Substitutions in an antibody against single-stranded DNA-binding protein

The target is single-stranded DNA-binding protein from Pseudomonadota: MGLNKFLFTGNLTRDAEIASTTGDRARALIRLAVNDVWTDEQGQRHERANFFNITVWGSDAENAAKYLGKGSLIFVEGRLASTEWEKDGEKRYGTDLVATQIQYVDTKKPGSDNA

The starting antibody Fv, numbered sequentially along each chain, is: VH: QVQLVQSGAEVKKPGSSVKVSCKASGGSFRNSAFGWVRQAPGQGLEWVGSVIVRSGETNYARKFQGRVTITADKSSNIAYMELTSLRFEDTAVYYCARSKLEEVYGPIYDPGNYFDVWGQGTTVTVSS VL: QSALTQPPSASGSPGQSVTISCTGTYNDIWRYAFVSWYQQHAGKVPKLMIFEVNKRPSGVPDRFSGSKSGNTASLTVSGLQAEDEADYYCSSEDDGPYTWVFGGGTKLTVL

Co-folded model of the target and the binder:
Amino acid sequence: MGLNKFLFTGNLTRDAEIASTTGDRARALIRLAVNDVWTDEQGQRHERANFFNITVWGSDAENAAKYLGKGSLIFVEGRLASTEWEKDGEKRYGTDLVATQIQYVDTKKPGSDNA
Amino acid sequence: QVQLVQSGAEVKKPGSSVKVSCKASGGSFRNSAFGWVRQAPGQGLEWVGSVIVRSGETNYARKFQGRVTITADKSSNIAYMELTSLRFEDTAVYYCARSKLEEVYGPIYDPGNYFDVWGQGTTVTVSS
Amino acid sequence: QSALTQPPSASGSPGQSVTISCTGTYNDIWRYAFVSWYQQHAGKVPKLMIFEVNKRPSGVPDRFSGSKSGNTASLTVSGLQAEDEADYYCSSEDDGPYTWVFGGGTKLTVL
């Protein structure tokens, strides 16, 4: 039995969105910016955002789509799941990030960016 | 209003290289990502690769990895795509396209997953 | 084969509505959540019509709308006009964040 966990604090770069209902379970996507900060050897401060796609299931997906718009700040914990698919006759491998718990730290209303 | 003006048509031989330029004006070059999308005669759109100007980060379609280099020159506001080892099937119109960086939080910007401004296209013909 | 499948053609009469589908070849929904749509008239450059599934850029008529259900996104053109005759392409992420793929395109004919 292994440890499988991720922990992020970050901001949504898009409104959370219900993408499908597979069987009777809702599924949503969160794209999260997680900021790294470091100081180089010359004392200069640097920042770099890392962007992650996080899958959310069930009532958490429905709630995320309802309350989490672009710019919302969350804390999320979850697990990594390996994935495999085929494209152009080649097997492809990836890693899905699956949320198990989301804390809504500072929410922004979805749908505010219709221009 | 952002405008993208590309370099002129090129006729190249198989095995050679081409470098297409894309001059951006009327907006913030630094707050942009530039994608390159090609269209062979009678065919659909095909993404080649992109560069995020602020970070210099590039992503290339697997089909082109090893043959393409995409860069952005902040001092001149020009994005470039260089494609090497040209083949007949590389004959296409090559578009540059801009994705606006969206402010997310403080100094963090995320390019959109869409191209809102397109250059006029550069025809590259590969023939013997 | 493309990661995004579109019908090669669609048609409608003036004033009618037509819907163009864009279906992902995988069931991983997060790879297709941010679908965009482009219109390309013959001999012209592509133009963004829809971004982030259902949002319209400024200047795009509201008779163009987007939606998504499961791994299928749809572009609906209502109140068809002759100038809507064009090729339409969907686009989404492919191999991961900040990669792109286009559907094969749909030629819309206004009868």
């Amino acid at each position: 039995m292994g440890l499988n966990k991720f922990l992020f604090t970050g901001n949504l770069t898009r409104d959370a969105e219900i993408a499908s209902t597979t069987g009777d379970r809702a599924r949503a996507l969160i794209r999260l910016a997680v900021n790294d900060v470091w100081t180089d050897e010359q004392g200069q401060r640097h920042e770099r955002a890392n962007f992650f796609n996080i899958t959310v299931w069930g009532s958490d997906a429905e709630n995320a789509a309802k309350y989490l718009g672009k710019g919302s700040l969350i804390f999320v914990e979850g697990r990594l799941a390996s994935t495999e698919w085929e494209k152009d006759g080649e097997k492809r491998y990836g890693t899905d990030l699956v949320a198990t718990q989301i804390q809504y730290v500072d929410t922004k209303k979805p749908g505010s960016d219709n221009a | 209003q952002v405008q993208l003006v590309q370099s002129g048509a090129e006729v190249k031989k198989p095995g050679s290289s081409v470098k297409v330029s894309c001059k951006a004006s009327g907006g913030s070059f630094r707050n942009s990502a530039f994608g390159w999308v090609r269209q062979a005669p009678g065919q659909g759109l095909e993404w080649v690769g992109s560069v995020i100007v602020r970070s210099g980060e590039t992503n290339y379609a697997r089909k082109f990895q090893g043959r393409v280099t995409i860069t952005a020159d902040k001092s001149s506001n020009i994005a470039y795509m260089e494609l090497t080892s040209l083949r007949f099937e590389d004959t296409a119109v090559y578009y540059c396209a801009r994705s606006k960086l969206e402010e997310v939080y403080g100094p963090i910007y995320d390019p959109g997953n869409y191209f809102d401004v397109w250059g006029q296209g550069t025809t590259v013909t590969v023939s013997s | 084969q493309s990661a995004l499948t579109q019908p090669p053609s669609a048609s409608g009469s003036p004033g009618q509505s037509v819907t163009i589908s864009c279906t992902g070849t995988y069931n991983d929904i997060w790879r297709y959540a941010f679908v965009s749509w482009y219109q390309q008239h013959a001999g012209k450059v592509p133009k963004l019509m829809i971004f982030e599934v259902n949002k319209r850029p400024s200047g795009v008529p509201d008779r163009f709308s987007g939606s998504k259900s499961g791994n299928t996104a749809s572009l609906t053109v209502s109140g068809l006009q002759a100038e809507d005759e064009a090729d339409y392409y969907c686009s989404s992420e492919d191999d991961g964040p900040y990669t792109w793929v286009f559907g094969g395109g749909t030629k819309l004919t206004v009868l």

All structures and binding effects described here are computed predictions, and none is an experimental measurement.

Step 1, VH I108L + VL F34V, is predicted to weaken binding relative to the start. Originally, VH I108 in CDR-H3 rests against target N35 and A49, while VL F34 in CDR-L1 lies against target R14 and L29. The variant cannot be placed reliably, so its contacts are unknown. Leucine branches differently from isoleucine and valine is much smaller than phenylalanine, so either could fit poorly despite remaining hydrophobic. The starting antibody stays as the working design.

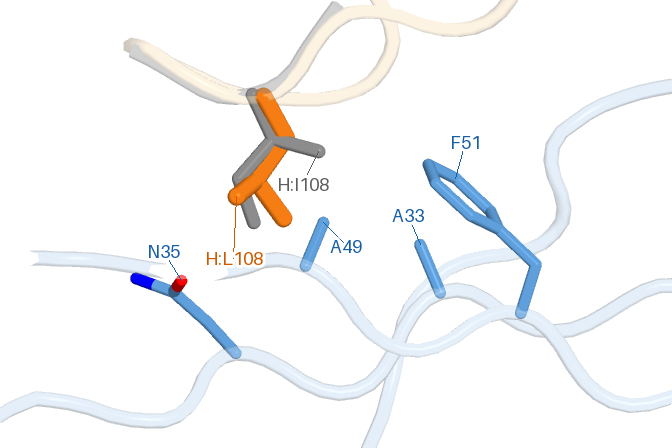
VH I108L near target N35 and A49, with the old side chain in gray, the new one in orange and target residues in blue. Throughout, dashed lines are the polar contacts of just the one model drawn; a bond that most other predictions lack is treated as absent in the text.

Step 2, VH D110E + VL F51Y, is computed to be unfavorable. VH D110 in CDR-H3 hydrogen-bonds to target T13, forms a salt bridge with target R14 and touches target F51. The antibody's own F51, in the VL framework, has no consistent contact. No dependable pose emerges for the variant. Glutamate keeps the charge but adds a methylene, so reach may matter here, although the framework change could also contribute.

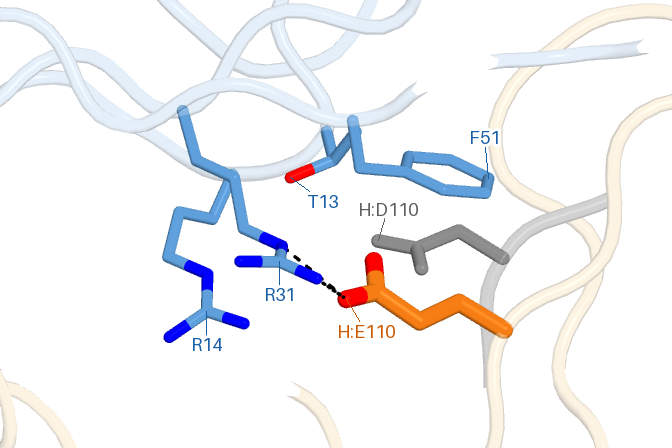
VH D110E with target T13, R14, R31 and F51.

Step 3 introduces VL W30Y + VL E52R, and the modelled interaction gets much stronger. In CDR-L1, VL W30 only grazes target L29, whereas the smaller tyrosine settles against target R27 and hydrogen-bonds to it through its own backbone. In CDR-L2, VL R52 still touches target R14 but replaces a salt bridge with a close pairing of positive charges. The tyrosine therefore looks like the likelier benefit, though neither substitution is tested alone.

The antibody also shifts on the target. VH D110 gains contact with target R31, and VL T25 with target W85 and K87. Among the losses are the salt bridge from VL E93 to target R31 and the contact of VL F34 with target R14. Both substitutions enter the working design.

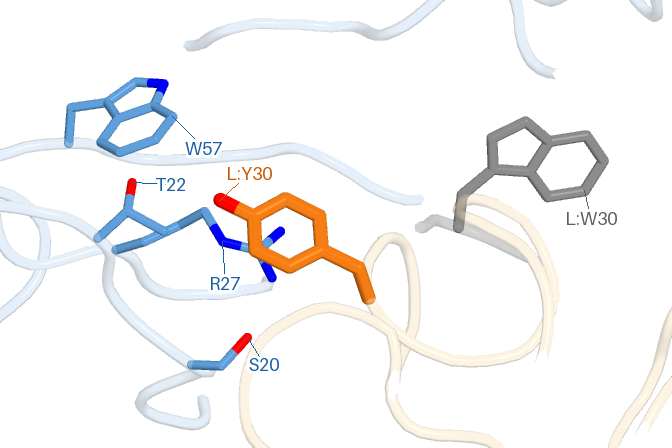
VL W30Y with target S20, T22, R27 and W57, the old antibody overlaid on the new pose.

With VH D110Q + VL F51L, step 4 is predicted to bind worse than the new working design. VH D110 now forms salt bridges with target R14 and R31. Neutral glutamine loses these, although it hydrogen-bonds to the backbone of target T13 and still touches target F51. VL F51 now lies against target N114 and A115, contacts that leucine does not hold. The pose shifts too, taking VL T25 off target W85 and K87. Losing an acid next to the arginines is a plausible cause, and the pair is dropped.

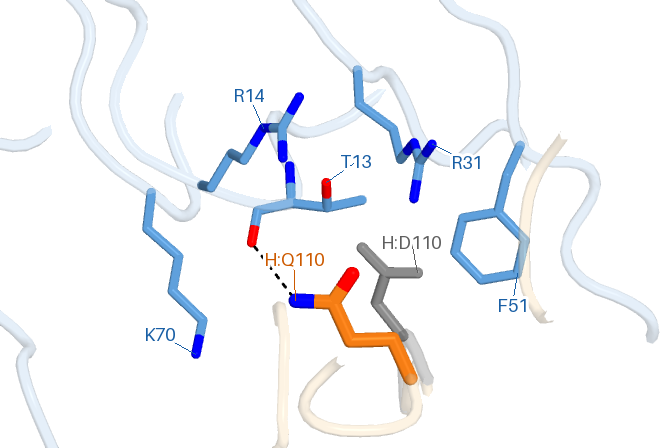
VH D110Q among target T13, R14, R31 and F51.

Step 5, VH V104R + VL Y30P, is predicted to be severely damaging. VH V104 in CDR-H3 sits against target T13, and VL Y30 engages target R27. The variant has no reliable pose, leaving only chemistry to go on. Arginine brings bulk and positive charge toward an already basic patch. Proline removes the aromatic ring and constrains a backbone that takes part in a hydrogen bond. Neither is kept.

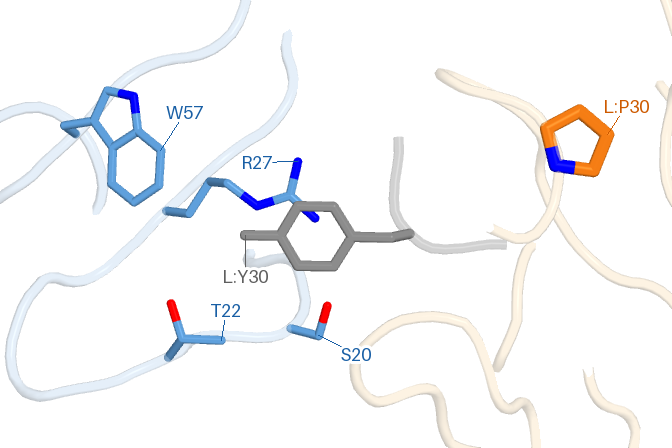
VL Y30P with target S20, T22, R27 and W57, the variant overlaid on the earlier design's pose.

In step 6, VH Y105S + VH D110W makes the modelled interaction far weaker. VH Y105 in CDR-H3 leans on target N11, and serine may be too short to do so. Tryptophan puts a large neutral ring where aspartate pairs with target R14 and R31. Either could disrupt the loop's fit, but the variant's placement is too uncertain to tell, and it is discarded.

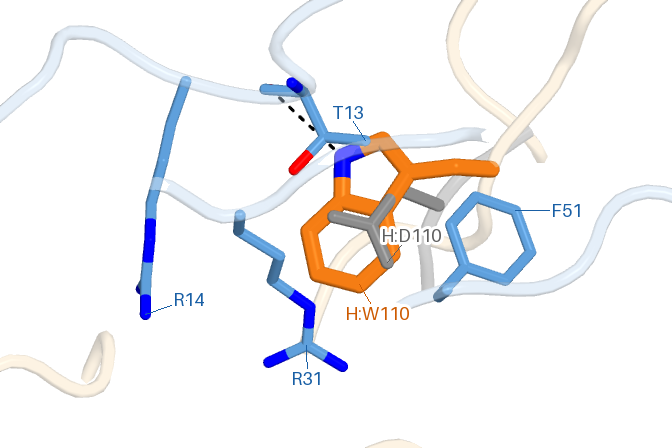
VH D110W beside target T13, R14, R31 and F51.

Step 7, VL Y26F + VL D94L, is computed to be highly unfavorable. VL Y26 in CDR-L1 lies against target T83 and W85 and hydrogen-bonds to target D96, while VL D94 in CDR-L3 forms a salt bridge with target K87. Phenylalanine lacks the hydroxyl and leucine lacks the charge, so both polar interactions are probably lost, though there is no trustworthy pose to confirm it. The working design is unchanged.

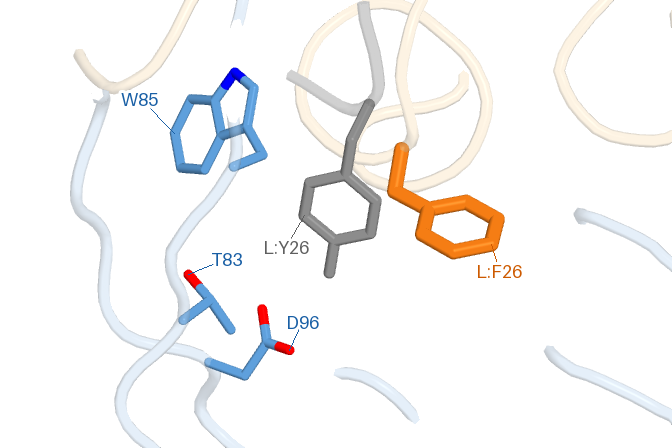
VL Y26F with target T83, W85 and D96.

VH D110G + VL R52N, in step 8, is predicted to weaken binding greatly. Both original side chains contact target R14, and the variant cannot be positioned with confidence. Asparagine should relieve the repulsion at VL 52, but may give up the packing of the longer arginine. Glycine removes the carboxylate at VH 110 and could loosen the loop. Any relief appears to be outweighed, and both are left out.

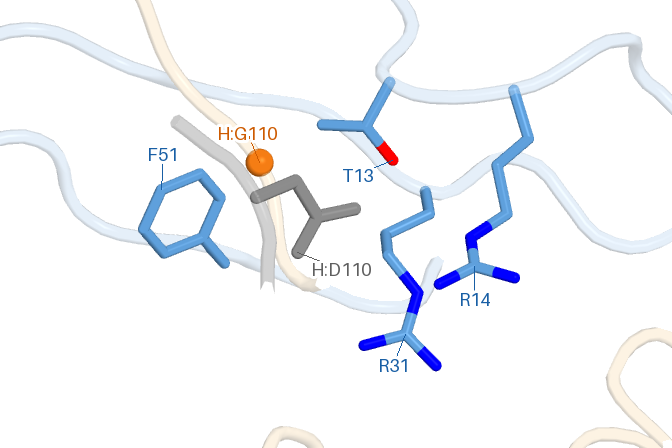
VH D110G near target T13, R14, R31 and F51.

Step 9 tries VH Y105Q + VL D94Y, which is predicted to bind worse. Glutamine preserves the contact that VH Y105 makes with target N11. Tyrosine at VL 94 only brushes target K87 and R92, and the salt bridge to that lysine disappears. The lost charge pair is the more visible explanation and would also fit step 7, but neither step isolates it. The pair is not retained.

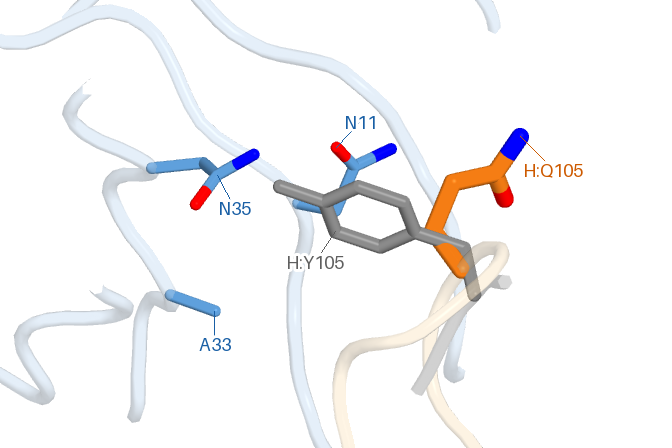
VH Y105Q with target N11, A33 and N35.

Step 10 makes VH V104I + VH Y109H, both in CDR-H3, and the modelled interaction gets much weaker. Isoleucine keeps the contact with target T13 and adds one with target K70, while histidine skims target F51 just as tyrosine does. Elsewhere, VL K55 loses its salt bridge with target E17. These modest differences do not explain so large an effect. The working design stays as it is.

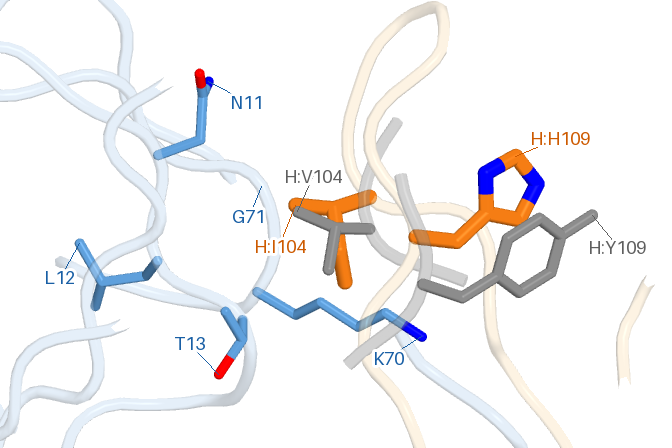
VH V104I + VH Y109H with target N11, T13 and K70.

For step 11, VL Y30W + VL R31L is predicted to be very damaging. Restoring tryptophan loses the hold on target R27. VL R31 in CDR-L1 forms a salt bridge with target D96 and a hydrogen bond to the backbone of target T95. Leucine can do neither and only grazes target S20 and R27. In the shifted pose, VL D28 gains a salt bridge with target R27, but VH D110 loses its hydrogen bond to target T13. The rejected pair thus seems to disturb both chains' contacts.

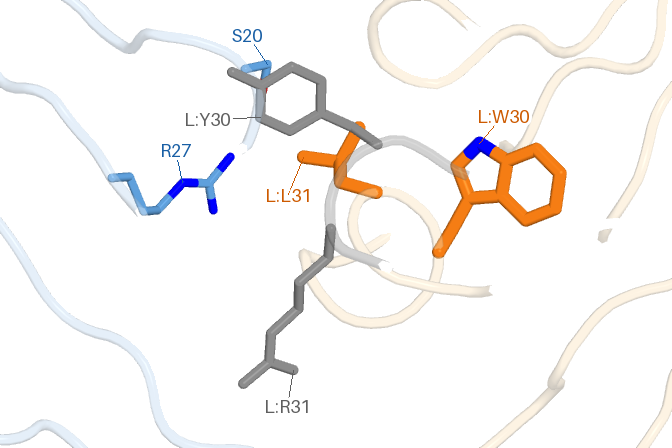
VL Y30W + VL R31L with target S20 and R27, the old antibody overlaid on the new pose.

Step 12, VL Y30F + VL F34L, is computed to be unfavorable. Phenylalanine at VL 30 makes no lasting contact, despite its resemblance to tyrosine. Leucine at VL 34 sits more firmly against target R14, and VL Y32 reaches target L29. However, VL T25 leaves target W85 and K87, and VL Y26 loses its hydrogen bond to target D96. The hydroxyl of VL Y30 may help seat the loop, though the leucine could also be responsible. Neither is carried forward.

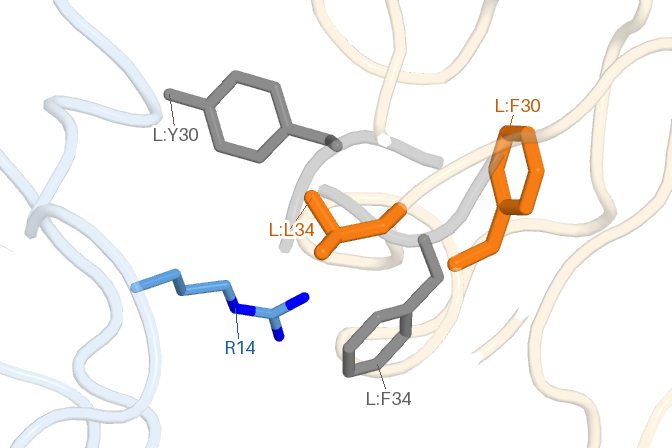
VL Y30F + VL F34L with target R14, the old antibody overlaid on the new pose.

Step 13, VH P107D + VH I108V, is predicted to strengthen binding. In CDR-H3, VH P107 has only a glancing contact with target E47, and aspartate finds no regular partner. VH I108 touches target N35, A49 and F51, of which the shorter valine keeps only F51. The contacts do not account for the gain. Replacing proline may relax the loop, or the added acid may suit the basic surface nearby. Both substitutions join the working design.

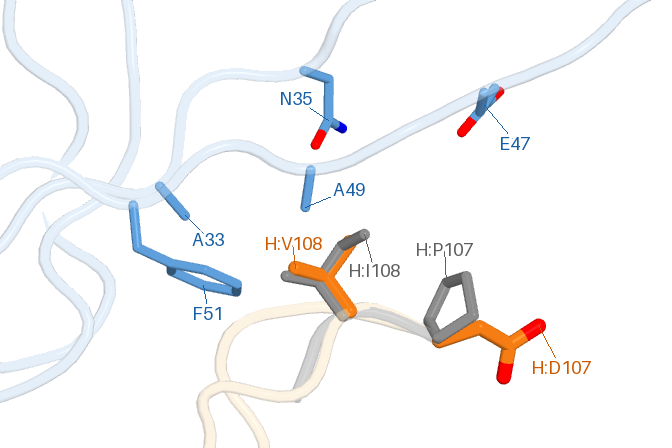
VH P107D + VH I108V with target N35, E47, A49 and F51.

In step 14, VH S99I + VH P111D is predicted to be advantageous. Both lie in CDR-H3, and VH 99 has no consistent target contact before or after, so any effect there is probably indirect. VH P111 only brushes target R14 and F51, whereas aspartate hydrogen-bonds to that arginine through its own backbone. This bond, and perhaps the extra negative charge, may outweigh the loss of a hydrogen bond between VL Y98 and target R31. The working design takes on both.

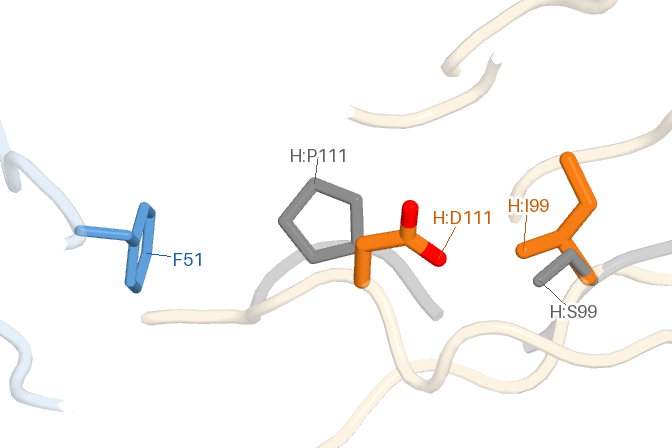
VH S99I + VH P111D with target F51.

Step 15, VL Y26H + VL N27S, is predicted to bind far worse. Histidine keeps neither the packing of VL Y26 against target W85 nor its hydrogen bond to target D96. Serine at VL 27 retains contact with target W85 and adds a hydrogen bond to it. Meanwhile, VL T25 comes off target W85 and K87, and VL Y30 off target T21. Together with step 7, this suggests that VL Y26 helps anchor CDR-L1. The pair is set aside.

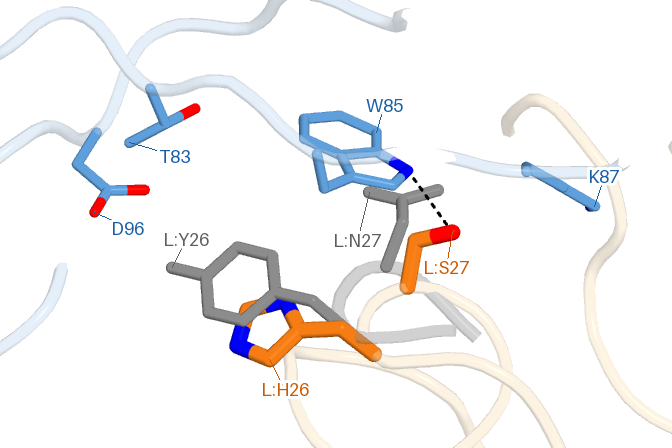
VL Y26H + VL N27S with target T83, W85, K87 and D96.

The best design overall comes from step 14 and is predicted to bind far better than the start. It carries VH S99I + VH P107D + VH I108V + VH P111D + VL W30Y + VL E52R.

Its sequence is: VH: QVQLVQSGAEVKKPGSSVKVSCKASGGSFRNSAFGWVRQAPGQGLEWVGSVIVRSGETNYARKFQGRVTITADKSSNIAYMELTSLRFEDTAVYYCARIKLEEVYGDVYDDGNYFDVWGQGTTVTVSS VL: QSALTQPPSASGSPGQSVTISCTGTYNDIYRYAFVSWYQQHAGKVPKLMIFRVNKRPSGVPDRFSGSKSGNTASLTVSGLQAEDEADYYCSSEDDGPYTWVFGGGTKLTVL

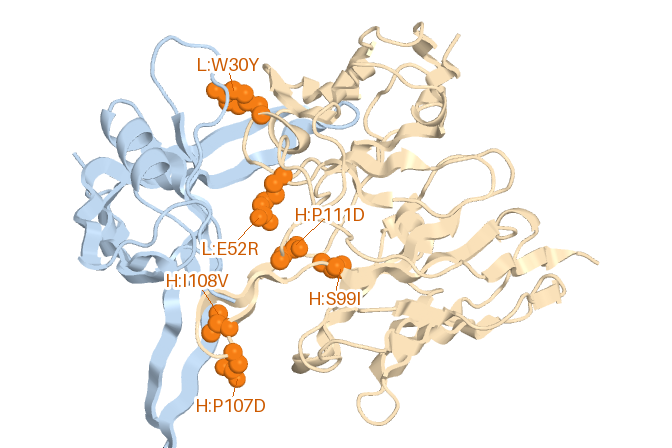
The whole final complex, with the target in pale blue, the antibody in pale orange and side chains that differ from the start as orange spheres.

Against this target, the predictions favor acidic side chains facing its basic residues. VH D110 pairs with target R14 and R31, VH E102 with target K70, VL D94 with target K87, and VL D95 with target R92. In CDR-L1 they favor tyrosine at VL 26 for target W85 and D96, tyrosine at VL 30 for target T21, T22 and R27, and arginine at VL 31 for target D96. In CDR-H3, compact valines at VH 104 and 108 meet target T13 and F51 respectively, and the backbone of VH D111 engages target R14. Charge matching is not the whole story, since the best design keeps VL R52 beside target R14.

The predictions argue against replacing VH D110, neutralizing VL D94 or VL R31, enlarging VH V104, or exchanging VL Y26 or VL Y30 even for another aromatic residue. Because every substitution is tested with a partner, these preferences are inferences, best supported where different pairs agree, as at VH 110, VL 26 and VL 30.